The binder covers a patch of a DUF7693 domain-containing protein where helices meet loops, and where exposed hydrophobic side chains lie among charged ones. The structures and effects described here are computed predictions, plausible but never verified by measurement.

Target sequence: MPPLTAREVYQQLRDAALEVRLLKRLDEQPEPGQIQVDIEGWLLTLDFEGTRLRHCQHCQSPDGREGVLDSWQRYGTDPVSLLSTWELAQIERLSTALTQ

Starting binder sequence: HLSRKEFEELVYRIAKKHLTKMLRRFGISEARIEEKVPAASYAYVHSPSPEEFRKLVVTMLVKLAERLGLSVEEMRKAAEEFVDAFFKEIGN

A model of the two together, with the target as the first chain:
Amino acid sequence: MPPLTAREVYQQLRDAALEVRLLKRLDEQPEPGQIQVDIEGWLLTLDFEGTRLRHCQHCQSPDGREGVLDSWQRYGTDPVSLLSTWELAQIERLSTALTQ
Amino acid sequence: HLSRKEFEELVYRIAKKHLTKMLRRFGISEARIEEKVPAASYAYVHSPSPEEFRKLVVTMLVKLAERLGLSVEEMRKAAEEFVDAFFKEIGN
């Protein structure tokens, strides 16, 4: 299966920022500063520095396609870098909300 | 004649007016309405077409109805009416 592009992962984050897709924070924390989220079957590992979202480390689509930060950065991209300031702030809010 | 910023402020004002009126009919809290207004405004400014804007906003509001245990069918109808009123005022 072809790897996920940064734009495909960005699209899921954008839909979550607009709340047209539900974002759920998962209880596991794989590393300090990482938050795992489920966007209607899309599983993302998000790297935070404090309250600020910095990168998407890994994403798996519902059909099992995957993308990793190192792959995206070789093409000069990162799904989080594609987010506008408003979209980014929305993801930060939704990822840290207590009542998801 | 409007700058990008002035246009975005206009879109926000129109979205706020119509969305607030509509969501109050469902008894939705002012705090939650204030969250949805920026999302609807953003969707208009950054959607590639009026049809994409309609799809996004209707979906967003239907998802809200589902989360709050409100009638999805009534919300869908109201969301379509909101979009129509919004388009009429913004000039689409």

Two binder helices meet this surface. On helix 2, Ala39 and Tyr42 rest against target Trp86, while Glu35 and Lys36 pair with target Arg93 and Glu19, respectively. On helix 3, Leu56, Thr59 and Lys63 gather around target Val20, and Lys63 and Arg67 form salt bridges with target Glu40 and Glu19, respectively.

Each mutant is made from, and compared with, the best design so far, called the parent. Residues belong to the binder unless they are assigned to the target.

## Pro38Trp and Ala39Tyr

Should Pro38Trp and Ala39Tyr be made together, recognition of the target is predicted to deteriorate sharply. In the parent, Pro38 grazes target Trp86 and Ala39 sits against it. The mutant cannot be placed reliably on the target. Two aromatic rings may be too bulky for this stretch of helix 2, although their effects cannot be separated. The parent is retained.

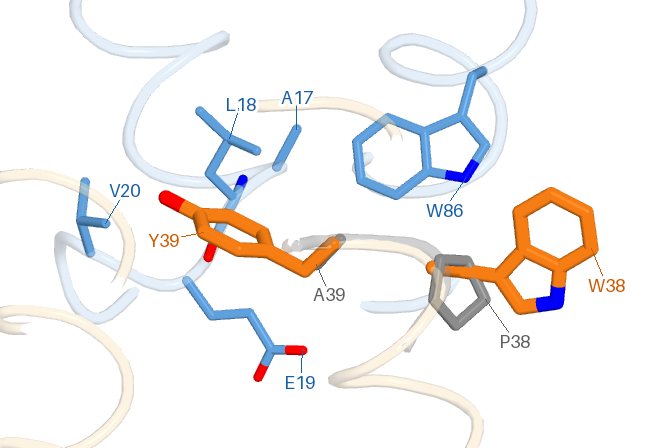
Pro38Trp and Ala39Tyr laid onto the parent's pose, with old side chains in gray, new ones in orange, and target Ala17, Leu18, Glu19, Val20 and Trp86 in blue. In every panel, a dashed line is a polar contact in that particular model; the discussion ignores those that don't recur across predictions.

## Leu56Tyr

For the Leu56Tyr mutant, predicted binding deteriorates greatly. Leu56 on helix 3 makes a hydrophobic contact with target Leu18 and Val20, and with tyrosine no dependable binding mode emerges. A longer, rigid ring probably fits this aliphatic patch poorly. Leucine stays.

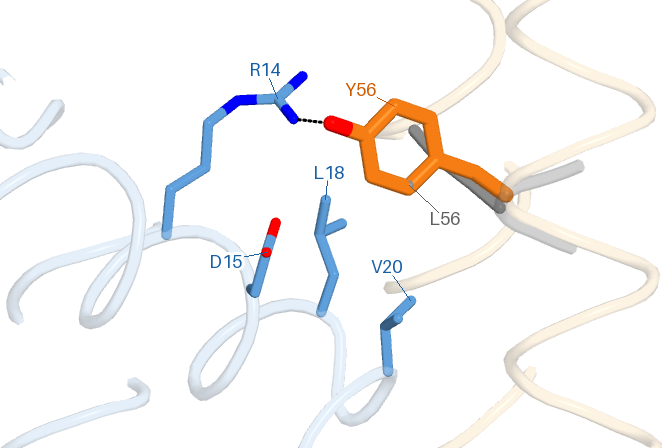
Leu56Tyr beside target Arg14, Asp15, Leu18 and Val20.

## Leu68Lys

In this model, Leu68Lys appears to leave the binder no better or worse at binding the target. Neither side chain at this helix 3 position keeps a steady contact with the target, which may be why the added charge matters little. The mutation is not carried forward.

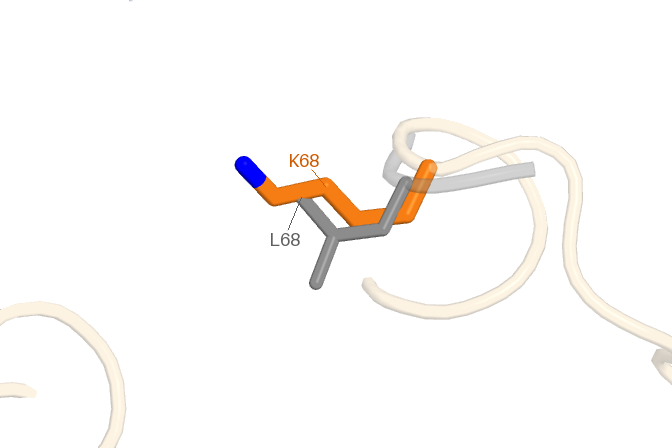
Leu68Lys, with no target residue near enough to be drawn.

## Lys36Asp and Met60Ile

Should Lys36Asp and Met60Ile be introduced, recognition is expected to fall steeply. The parent's Lys36 forms a salt bridge with target Glu19, while Met60 on helix 3 only brushes target Leu18, Glu19 and Val20. The mutant has no well-defined placement. Aspartate would set one acid against another, but the branched isoleucine may also contribute. Neither is kept.

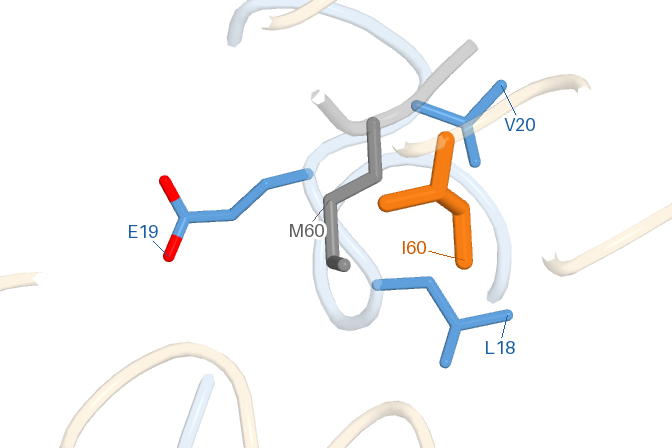
Met60Ile near target Leu18, Glu19 and Val20.

## Glu35Leu and Arg67Met

For the mutant carrying Glu35Leu and Arg67Met, modelled binding improves. Glu35 pairs with target Arg93 but also lies near the like charge of target Glu19; leucine rests against the arginine without that conflict. Met67 gives up a salt bridge to target Glu19 and settles on target Gln100, whose backbone gains a hydrogen bond from binder Arg32.

Relieved repulsion and new packing may outweigh the two lost salt bridges, though neither mutation can be credited alone. This mutant becomes the parent.

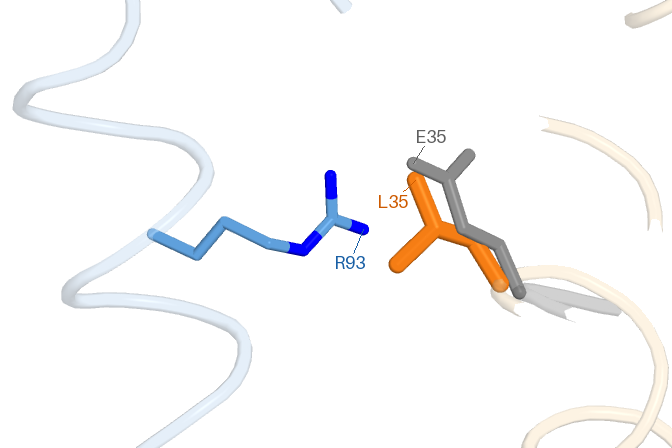
Glu35Leu beside target Arg93.

## Lys63His

In this model, Lys63His appears to leave the binder much worse at binding the target. Lysine does two jobs, laying its hydrocarbon stem on target Val20 and offering its charged tip to target Glu40. Histidine, shorter and mostly neutral, does neither and merely skims target Glu19 and Leu22. A new hydrogen bond between the backbone of binder His46 and target Arg14 evidently fails to compensate. Lys63 is retained.

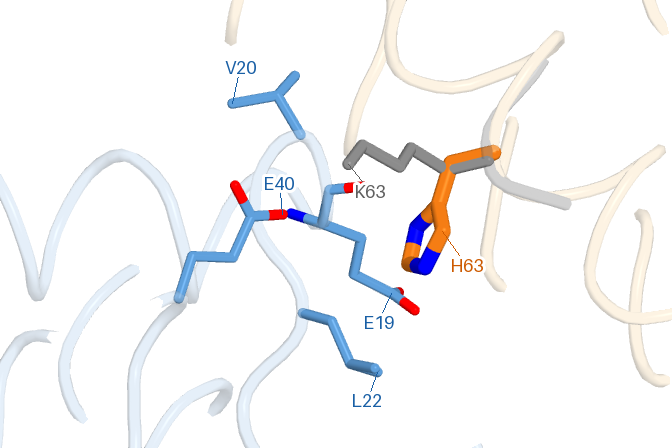
Lys63His with target Glu19, Val20, Leu22 and Glu40.

## Leu35Tyr and Met67Asn

Should Leu35Tyr and Met67Asn be made, recognition is predicted to deteriorate. Tyr35 still lies against target Arg93, but the shorter, polar Asn67 hardly reaches target Gln100. Loss of the methionine's packing is a plausible cause, although a cost from tyrosine cannot be excluded. The parent stands.

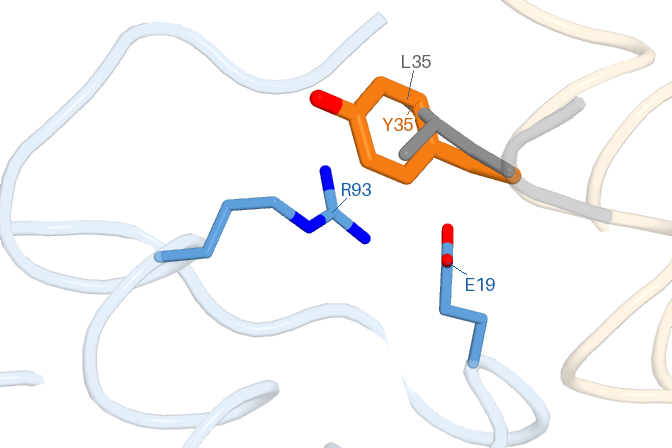
Leu35Tyr near target Glu19 and Arg93.

## Lys36Glu

For the Lys36Glu mutant, computed binding deteriorates severely. Lys36 both leans on target Glu19 and pairs with its charge, and the mutant finds no convincing position on the target. Because this mutation comes alone, it shows that position 36 matters, most likely because attraction turns to repulsion. Lysine stays.

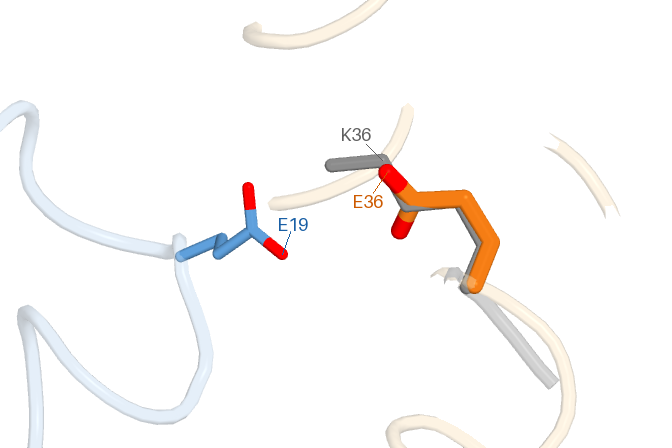
Lys36Glu laid onto the parent's pose beside target Glu19.

## Ala39Tyr and Tyr42Ile

In this model, Ala39Tyr with Tyr42Ile appears to make binding far weaker. In the parent, Ala39 touches target Trp86, while Tyr42 covers target Leu18, Trp86 and Glu87 and hydrogen-bonds to target Ser84 and Glu87. The mutant's placement is too uncertain to give contacts. Crowding at position 39, loss of the ring and hydroxyl at 42, or both could be responsible. Both mutations are dropped.

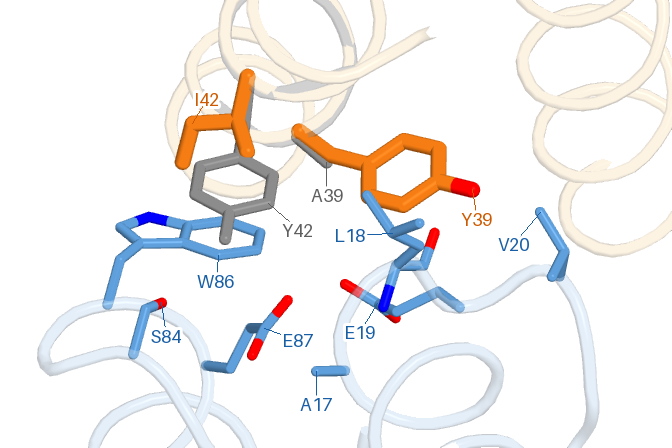
Ala39Tyr and Tyr42Ile laid onto the parent's pose, with target Ala17, Leu18, Glu19, Val20, Ser84, Trp86 and Glu87.

## Lys36Tyr and Leu56Phe

Should Lys36Tyr and Leu56Phe be combined, recognition is expected to deteriorate greatly. They replace the charged partner of target Glu19 and an aliphatic partner of target Val20, and no reliable complex results. Either could suffice, given the earlier losses with glutamate at position 36 and tyrosine at 56. The parent is unchanged.

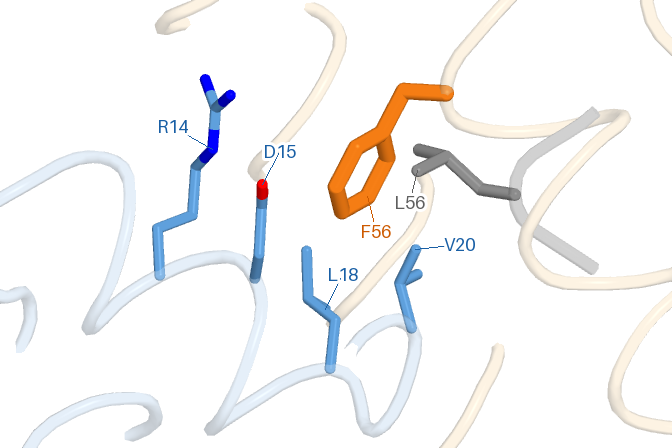
Leu56Phe beside target Arg14, Asp15, Leu18 and Val20.

## Pro38Ser

For the Pro38Ser mutant, predicted binding improves. Proline makes only glancing contact with target Trp86, whereas serine forms a hydrogen bond to it. That bond probably helps, and removing proline may also ease the local geometry of helix 2. The mutant becomes the parent, with Ser38 joining Leu35 and Met67.

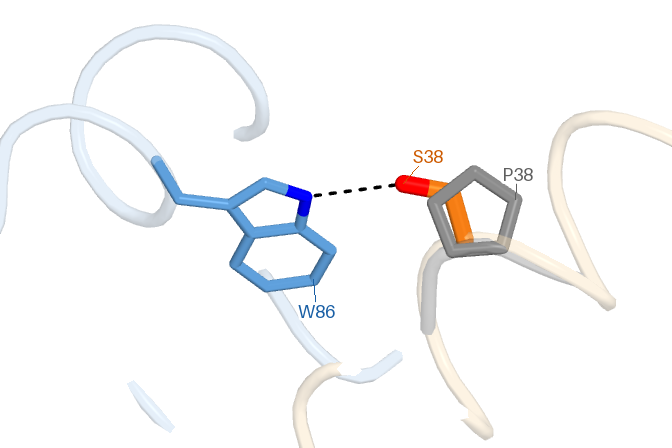
Pro38Ser beside target Trp86.

## Leu35Pro

In this model, Leu35Pro appears to leave binding about as it was. Proline lies against target Arg93 just as leucine does, suggesting that this contact does not demand one particular nonpolar shape. Leu35 remains in the parent.

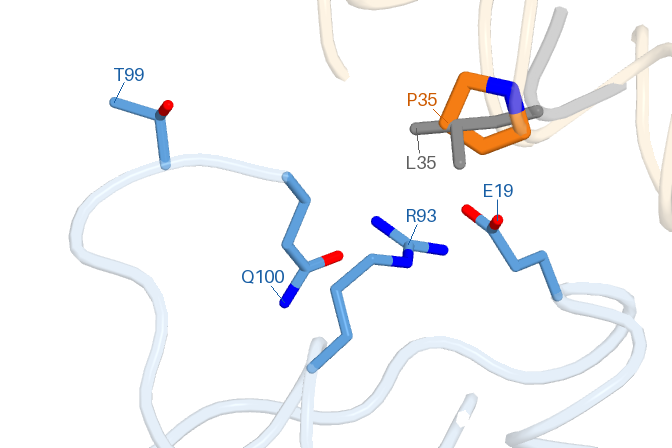
Leu35Pro with target Glu19, Arg93, Thr99 and Gln100.

## Leu35Lys and Lys36Arg

Should Leu35Lys and Lys36Arg be made, recognition is predicted to continue essentially unaltered. Arg36 preserves the salt bridge to target Glu19, and Lys35 still rests on target Arg93 despite their like charges. Binder Ala39 also gains contact with target Leu18. Position 36 thus seems to accept either positive side chain, at least in this pairing. Neither mutation is adopted.

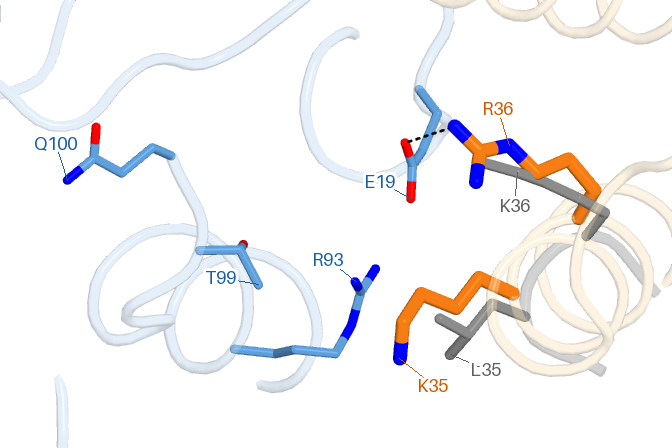
Leu35Lys and Lys36Arg with target Glu19, Arg93, Thr99 and Gln100.

## Tyr42Ile and Lys63Met

For the mutant carrying Tyr42Ile and Lys63Met, modelled binding deteriorates sharply. Ile42 touches target Leu18 and Trp86 but cannot hydrogen-bond to target Ser84 and Glu87. Met63 lies along target Val20, Arg21 and Leu22, without the salt bridge to target Glu40. Elsewhere, Leu35 leaves target Arg93, and Ser38 trades its hydrogen bond to target Trp86 for simple packing. Nonpolar contact seems a poor substitute for these polar interactions, and the parent is kept.

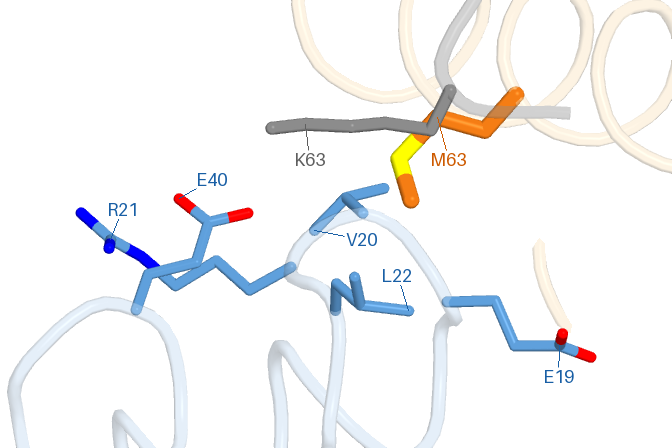
Lys63Met with target Glu19, Val20, Arg21, Leu22 and Glu40.

## Thr59Ile

In this model, Thr59Ile appears to make the binder neither better nor worse at binding. Both branched side chains reach from helix 3 to target Val20, so the threonine hydroxyl seems dispensable and the extra hydrocarbon of little use. Thr59 stays.

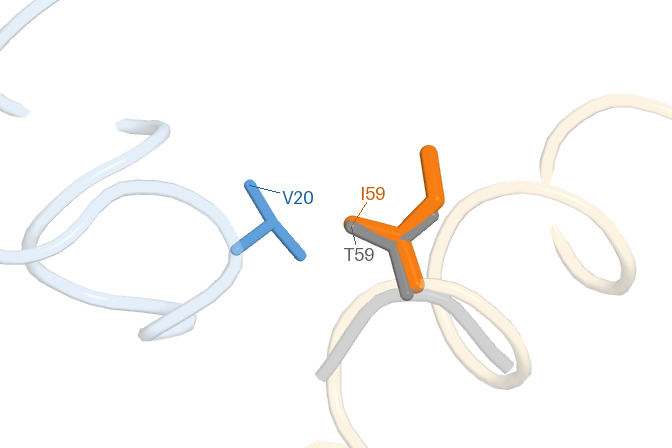
Thr59Ile beside target Val20.

## Thr20Ser

Should Thr20Ser be made in the binder, recognition is expected to remain much the same. This position lies on helix 1, where neither threonine nor serine engages the target consistently. The mutation is not carried forward.

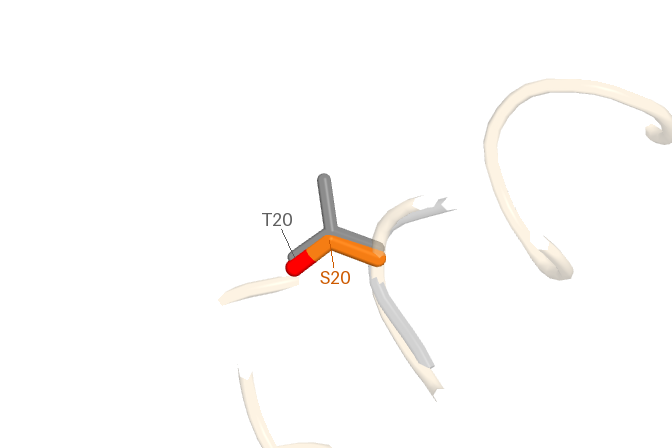
Binder mutation Thr20Ser, with no target residue close enough to appear.

## Arg32Lys and Ala39Thr

For the mutant carrying Arg32Lys and Ala39Thr, predicted binding persists about unchanged. Lys32 loses the arginine's hydrogen bond to the backbone of target Gln100. Thr39 keeps contact with target Trp86, adds target Leu18, and hydrogen-bonds to target Glu19 and Gln90, while binder Tyr42 also reaches target Leu18. Gains and losses along helix 2 may cancel, or both may be small. The parent stands.

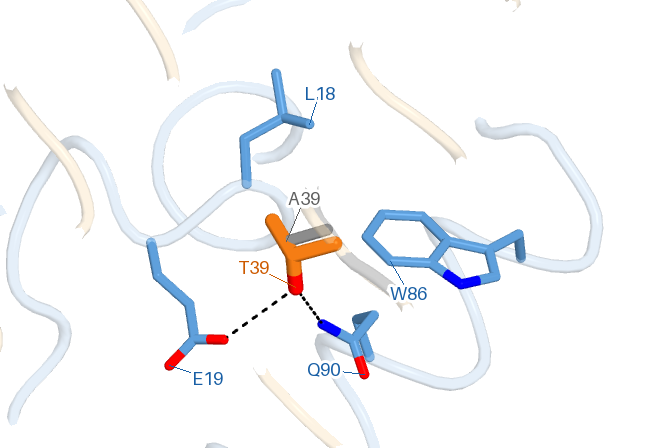
Ala39Thr among target Leu18, Glu19, Trp86 and Gln90.

## Lys36His and Ala43Leu

In this model, Lys36His with Ala43Leu appears to leave the binder far worse at binding. His36 touches target Glu19 but forms no salt bridge. Leu43 presses on target Leu18, which alanine only grazes; binder Ala39 and Tyr42 also gain contact with that leucine, and the backbone of Leu35 hydrogen-bonds to target Gln90. The lost charge pair probably outweighs these additions, although bulk at position 43 may carry its own cost. Neither mutation is kept.

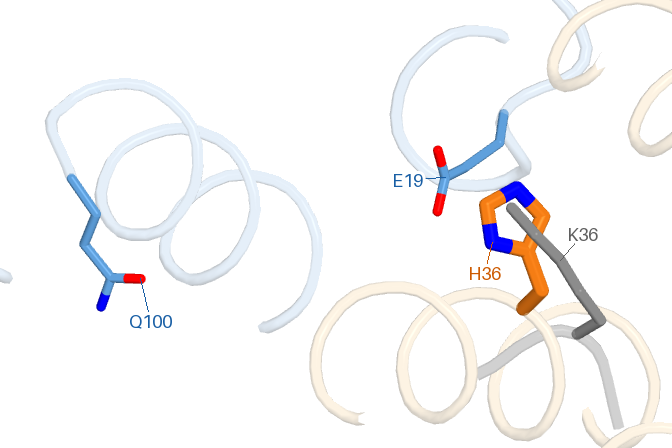
Lys36His near target Glu19 and Gln100.

## Ala39Asn and Ala43Thr

Should Ala39Asn and Ala43Thr be made, recognition is predicted to improve. Asn39 retains the contact with target Trp86, rests on target Leu18 and hydrogen-bonds to that leucine's backbone. Thr43, like alanine, scarcely meets target Leu18. Binder Tyr42 and Met67 also regain their packing against target Leu18 and Gln100, respectively. The contacts point toward the asparagine amide, but no mutant isolates its effect. Both mutations are carried forward.

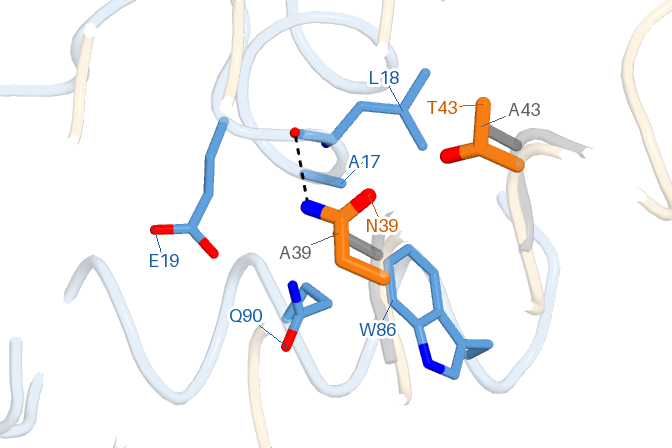
Ala39Asn and Ala43Thr with target Ala17, Leu18, Glu19, Trp86 and Gln90.

## What the target asks of a binder

The best design overall carries Glu35Leu, Pro38Ser, Ala39Asn, Ala43Thr and Arg67Met, and is predicted to bind far better than the starting design.

Final binder sequence: HLSRKEFEELVYRIAKKHLTKMLRRFGISEARIELKVSNASYTYVHSPSPEEFRKLVVTMLVKLAEMLGLSVEEMRKAAEEFVDAFFKEIGN

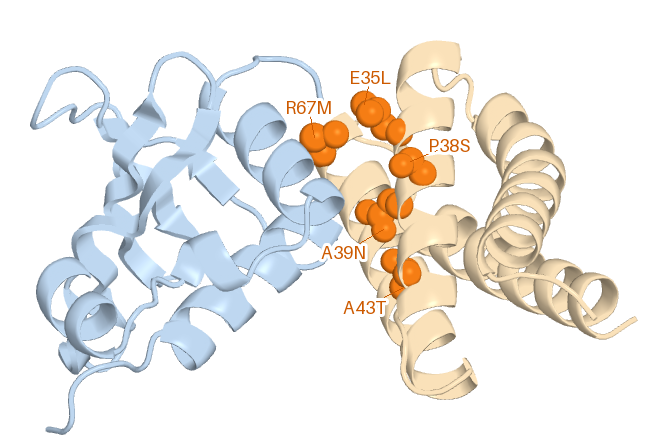
The whole final complex, with the target in pale blue, the binder in pale orange, and side chains that differ from the start as orange spheres.

The predictions favor an interface carried by binder positions 36, 56 and 63, and probably 42. Position 36 needs a positive partner for target Glu19, either lysine or apparently arginine. Position 56 suits leucine against target Leu18 and Val20, and position 63 suits lysine, which spans target Val20 and Glu40. Tyrosine at 42 combines packing on target Trp86 with hydrogen bonds to target Ser84 and Glu87, although it is only ever replaced alongside another mutation.

Around these anchors, the predictions favor modest polar side chains near target Trp86 and Leu18: serine at 38, and asparagine at 39 together with threonine at 43. They also prefer leucine at 35 paired with methionine at 67, though position 35 accepts other side chains, as does 59. They weigh against acidic or neutral residues at 36, aromatic rings at 56 and loss of the charge at 63. On the less direct evidence of double mutants, large aromatics at 38 and 39 and isoleucine at 42 are also best avoided.